Client: The target is a sensor histidine kinase from Bradyrhizobium, possibly just one domain of it: MSDDVGTVALDQYLVELCREITAASSSADQAWTIAVDADPLVIRTDLAVPLGLIVNELVTNAIQHSQPSSRGGRVQIALKTAPDRFSISVSDEGNGTPLHADTQPSGIGARMIDAFARQIDATITNGRSSAGYSVRVTVPRCADRALRT

The starting minibinder is: MEFEAEVSPDGKALIVRDVDSDEGKRMVIDVTLDGFRVRFIGLTPEEREEALRHFGENPEDGDMLLRMLMFLRVLMRFLAAQ

Consultant: Every structure and change in binding I describe is predicted rather than measured.

Client: Does Glu2→Ser in the binder weaken or strengthen the association?

Consultant: Neither, by prediction. This loop position only grazes the target's Arg111 with either side chain, so the lost charge probably matters little. The starting design stays as our template.

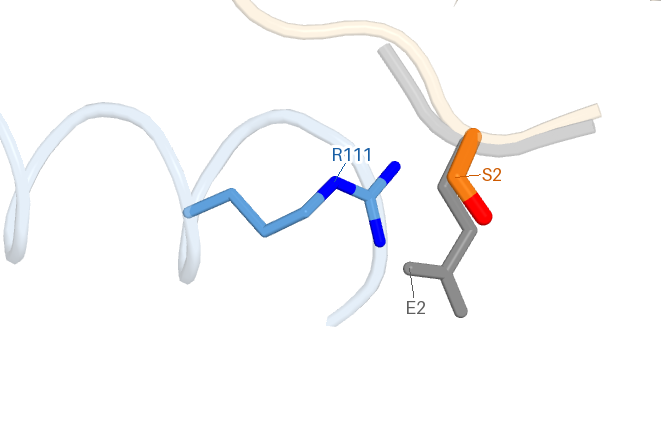
Glu2→Ser near the target's Arg111, with the old side chain in gray, the new one in orange and target residues in blue. Only one of the repeated predictions is pictured each time, with dashes for its possible hydrogen bonds; the text counts only contacts that most of the models share.

Client: Does Met68→His bind more tightly or more loosely than the template?

Consultant: More loosely, the prediction says. Met68, in the binder's second helix, lies against the target's Leu53, Met112 and Phe116. The mutant has no reliable modelled pose, so its contacts are unknown, but a short, rigid ring may fit this hydrophobic patch less well than a long, flexible chain. We keep methionine.

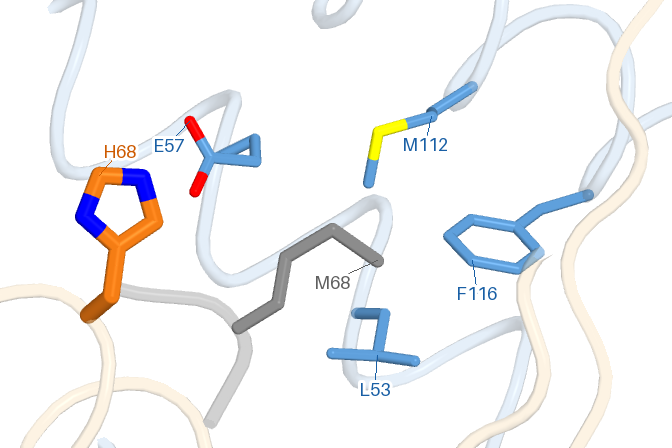
Met68→His, laid onto the earlier design's pose, with the target's Leu53, Glu57, Met112 and Phe116.

Client: Is binding preserved in Glu2→Ser/Phe78→Tyr?

Consultant: Preserved and improved in the model, so this becomes the template. Ser2 made no difference alone, which points to Tyr78, in the second helix. Its ring keeps the target's Tyr13 and Glu16 and trades Gln12 for Val8. The hydroxyl may suit these partly polar surroundings.

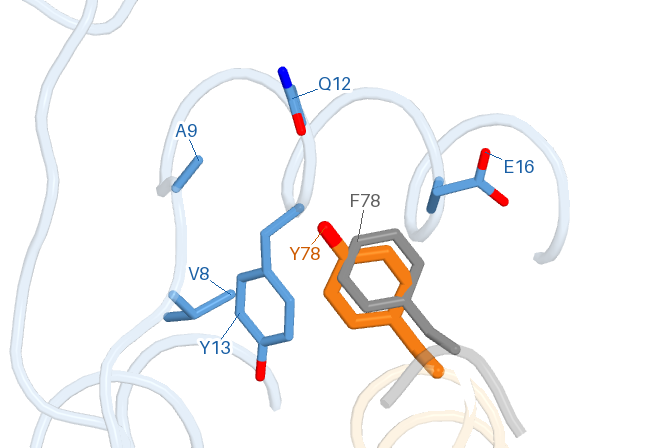
Phe78→Tyr with the target's Val8, Gln12, Tyr13 and Glu16.

Client: Classify Phe3→Tyr: enhancing, neutral or detrimental?

Consultant: Neutral for predicted affinity. Either ring, on the binder's first strand, rests against the target's Ile108, and the hydroxyl finds no new partner. Phe3 stays.

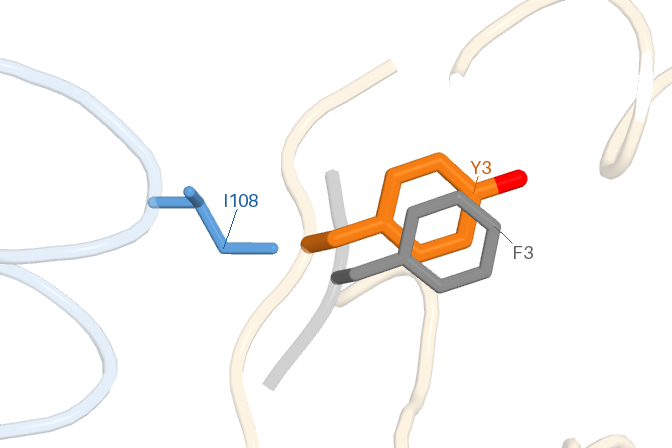
Phe3→Tyr beside the target's Ile108.

Client: Determine whether binding rises after Met64→Ile.

Consultant: Yes, computed binding rises, and Ile64 joins the template. This second-helix position keeps the target's Ile108 and Gly109 while giving up Glu57. A compact, branched side chain may settle better against the surface that glycine leaves open. The binder's Glu4 also gains contact with the target's Ala115, and its Phe71 with Gly52.

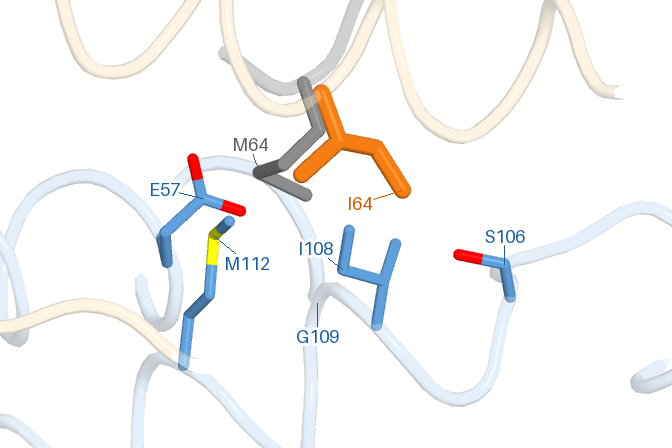
Met64→Ile with the target's Glu57, Ile108, Gly109 and Met112.

Client: Does Asp63→Glu/Val74→Gly weaken or strengthen the association?

Consultant: It is predicted to strengthen it, and both second-helix mutations carry forward. Position 63 has no lasting target contact before or after, and Gly74 loses valine's contact with the target's Glu20. Meanwhile the binder's Val7 and Met68 pick up the target's Leu53, and its Leu65 picks up Ile108. The binder may sit a little differently, but neither mutation can be credited alone.

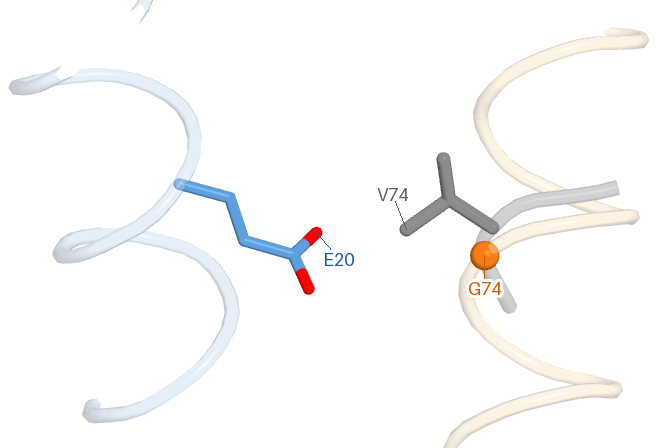
Val74→Gly near the target's Glu20.

Client: Is Leu75→Phe tighter or looser than the template?

Consultant: Tighter, as modelled, making it the new template. From the second helix, leucine touches the target's Tyr13 and Val49. Phenylalanine keeps both and extends to Thr45, probably filling this largely nonpolar site more completely.

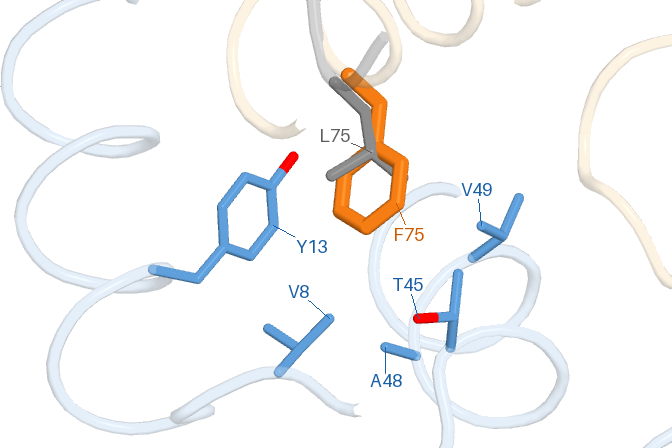
Leu75→Phe with the target's Val8, Tyr13, Thr45 and Val49.

Client: Does Pro9→Ile/Phe71→Leu preserve binding?

Consultant: No, predicted binding is reduced, so we keep neither. Loop position 9 just brushes the target's Asp46 either way. Phe71, in the second helix, spans the target's Tyr13, Leu17, Gly52, Leu53 and Asn56, and leucine loses the first two. That shorter reach is a plausible cause, though removing proline could also unsettle the loop.

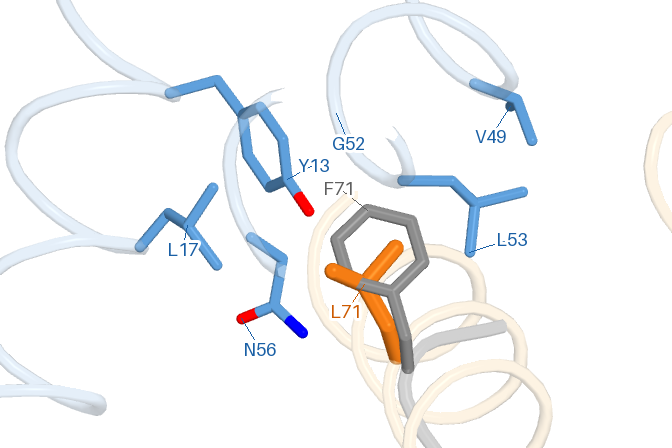
Phe71→Leu with the target's Tyr13, Leu17, Gly52, Leu53 and Asn56.

Client: How would you classify the effect of Arg67→Trp?

Consultant: Strongly detrimental in the prediction. Arg67, on the second helix, forms a salt bridge with the target's Glu57 and leans on Thr60. Tryptophan cannot pair with that charge and lies against Leu53 and Asn56 instead. The binder's Ala5 and Val7 also lose hydrophobic contacts, suggesting the disturbance reaches the first strand. Arginine stays.

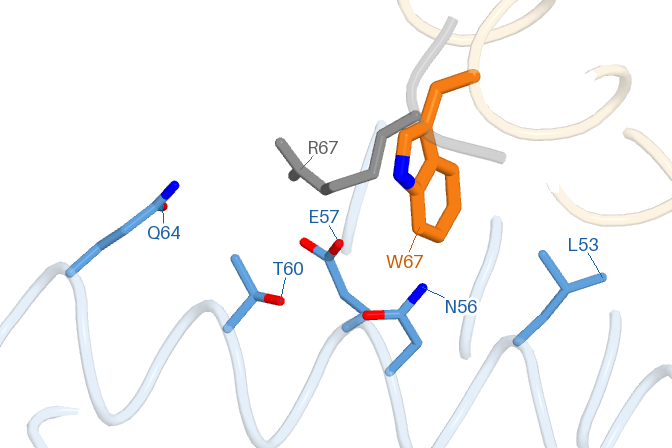
Arg67→Trp with the target's Leu53, Asn56, Glu57 and Thr60.

Client: Does binding rise after Tyr78→Phe?

Consultant: No, it falls in the model, and we retain tyrosine. Both rings contact the target's Tyr13 and Glu16, so the contacts do not explain the drop. Still, this reversal isolates the hydroxyl and supports its role in the earlier gain.

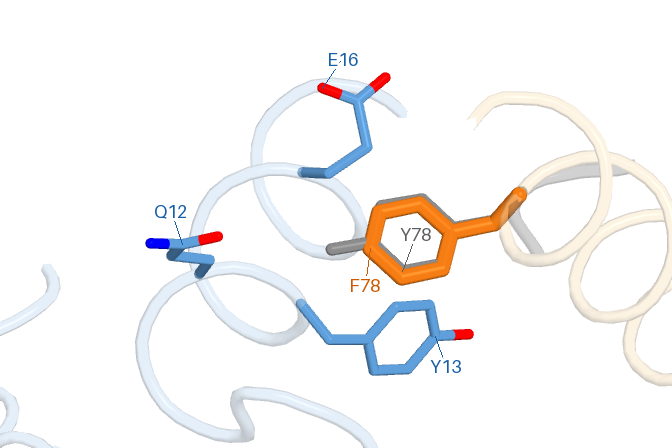
Tyr78→Phe with the target's Gln12, Tyr13 and Glu16.

Client: Does Glu4→Met/Phe71→Trp strengthen the association or weaken it?

Consultant: The prediction shows neither, so the template stands. On the first strand, Met4 gives up glutamate's salt bridge to the target's Arg118 and makes only glancing contacts. Trp71 hydrogen-bonds to the target's Tyr13 and gains Val49, but loses Leu17. A gain and a loss may cancel, or both mutations may matter little.

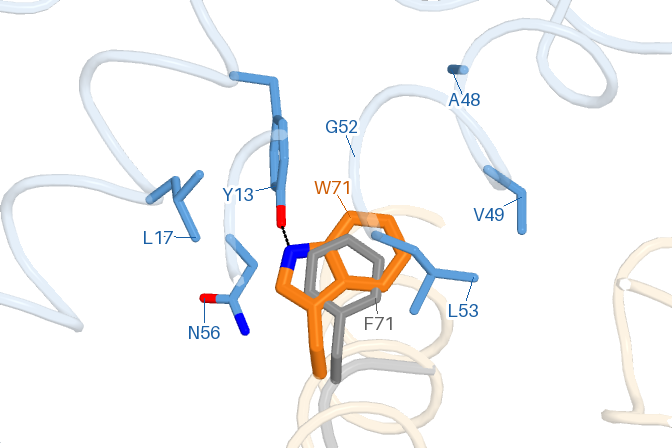
Phe71→Trp with the target's Tyr13, Leu17, Val49, Gly52, Leu53 and Asn56.

Client: Does Leu14→Ala/Tyr78→Phe bind more tightly or more loosely?

Consultant: Far more loosely, by prediction, and it is set aside. Phe78 keeps the target's Tyr13 and Glu16 and adds Val8 and Gln12. Phe78 alone costs less than this pair, implicating Ala14, on the second strand, which loses leucine's contact with the target's Phe116. The binder's Val7 also loses its backbone hydrogen bond to the target's Gln119, so Leu14 may help position the first strand.

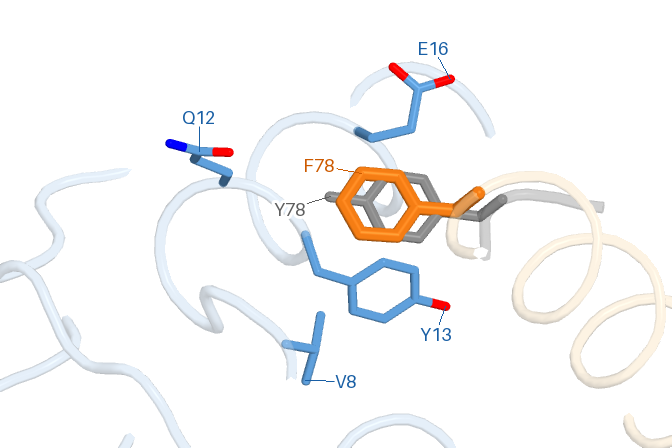
Tyr78→Phe with the target's Val8, Gln12, Tyr13 and Glu16.

Client: Is binding preserved with Phe75→Trp?

Consultant: No, computed binding is reduced. Tryptophan keeps the target's Tyr13, Thr45 and Val49 and even adds Val8, so lost contacts are not the explanation. The double ring may be too bulky to sit comfortably. Phe75 remains.

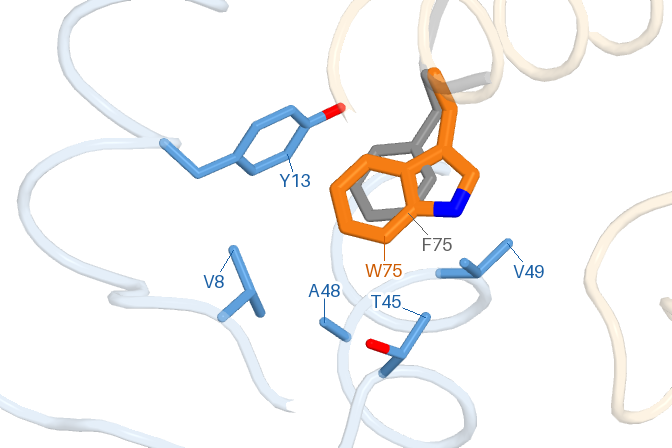
Phe75→Trp with the target's Val8, Tyr13, Thr45 and Val49.

Client: Is Leu65→Phe/Tyr78→Thr enhancing, neutral or detrimental?

Consultant: Severely detrimental to predicted affinity, and neither is kept. Position 65, in the second helix, switches from the target's Met112 to Ile108. Thr78 loses the target's Tyr13 and Glu16, suggesting that a hydroxyl is of little use without the ring's reach. Either mutation could contribute to the loss.

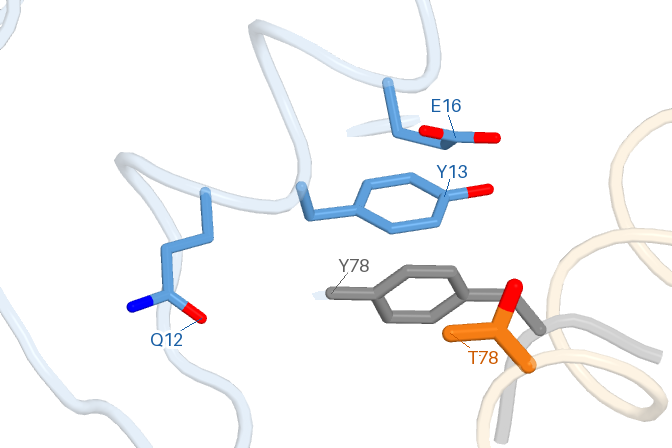
Tyr78→Thr with the target's Gln12, Tyr13 and Glu16.

Client: Determine whether Glu6→Met/Met68→Arg raises binding.

Consultant: No, modelled binding stays flat, and the template is unchanged. Met6, on the first strand, settles against the target's Gln119, which glutamate only skims. Arg68 keeps methionine's contacts with the target's Leu53, Glu57, Met112 and Phe116, and forms a salt bridge with Glu57. Unlike histidine, arginine has a long, flexible stem that may substitute for methionine, although Met6 could be masking a cost.

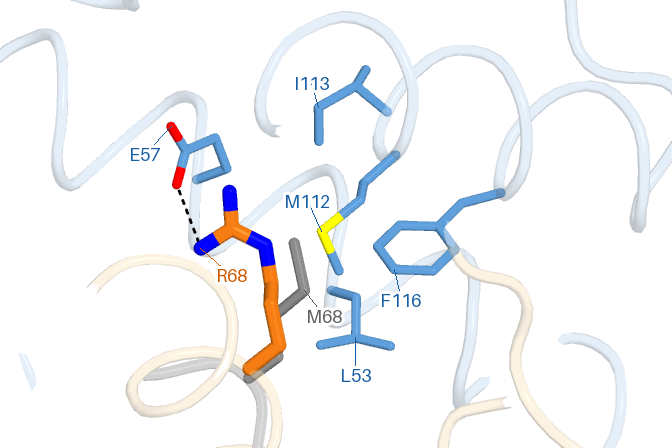
Met68→Arg with the target's Leu53, Glu57, Met112 and Phe116.

Client: Does Val16→Met/Leu79→Glu weaken or strengthen the association?

Consultant: It strengthens it in the prediction, and both enter the template. On the second strand, Met16 reaches the target's Met112, where valine has no stable target contact. Near the end of the second helix, Glu79 hydrogen-bonds to the target's Thr45, which leucine hardly touches. Both additions look useful, but their shares cannot be separated.

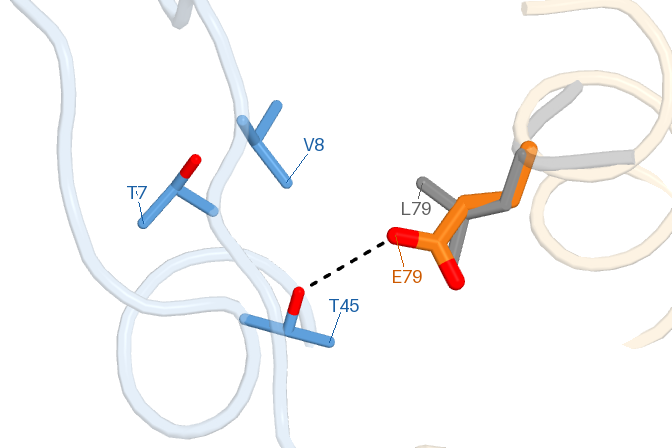
Leu79→Glu with the target's Thr7, Val8 and Thr45.

Client: Which design comes out best overall?

Consultant: That latest template, carrying Glu2→Ser/Val16→Met/Asp63→Glu/Met64→Ile/Val74→Gly/Leu75→Phe/Phe78→Tyr/Leu79→Glu. It has a confidently modelled interface and is predicted to bind far better than the starting design.

Its sequence is: MSFEAEVSPDGKALIMRDVDSDEGKRMVIDVTLDGFRVRFIGLTPEEREEALRHFGENPEDGEILLRMLMFLRGFMRYEAAQ

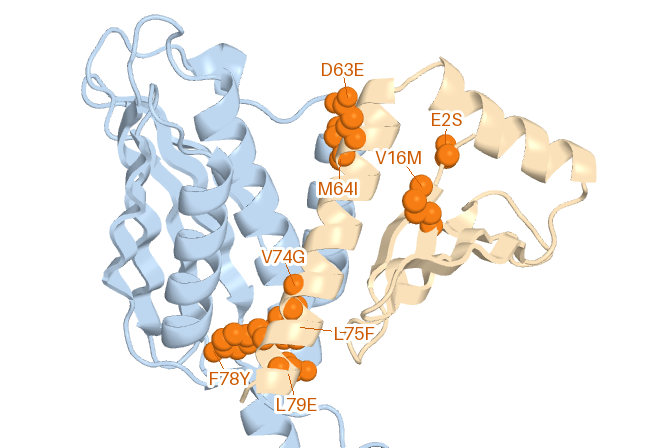
The whole final complex, with the target in pale blue, the binder in pale orange and side chains that differ from the start as orange spheres.

Client: So what does this target want from a binder?

Consultant: The predictions favor well-fitted hydrophobic side chains along the binder's second helix. That means compact isoleucine at 64 against the target's Ile108 and Gly109, and a long, flexible chain at 68 over Leu53, Met112 and Phe116. Aromatic rings follow: phenylalanine, or perhaps tryptophan, at 71 across the target's Tyr13 and Leu53, phenylalanine at 75 by Thr45 and Val49, and tyrosine at 78 against Tyr13 and Glu16.

The binder's strands add further hydrophobic cover, with Leu14 on the target's Phe116 and Phe3, Ala5 and Met16 on its Met112. Among polar contacts, the best supported is the binder's Arg67 paired with the target's Glu57. The hydrogen bond from the binder's Glu79 to the target's Thr45 may also help.

The predictions argue against tryptophan at 67 or 75, histidine at 68 and removing the hydroxyl at 78. They also caution against shrinking the side chains at 14, 71 or 78, though that evidence comes from paired mutations.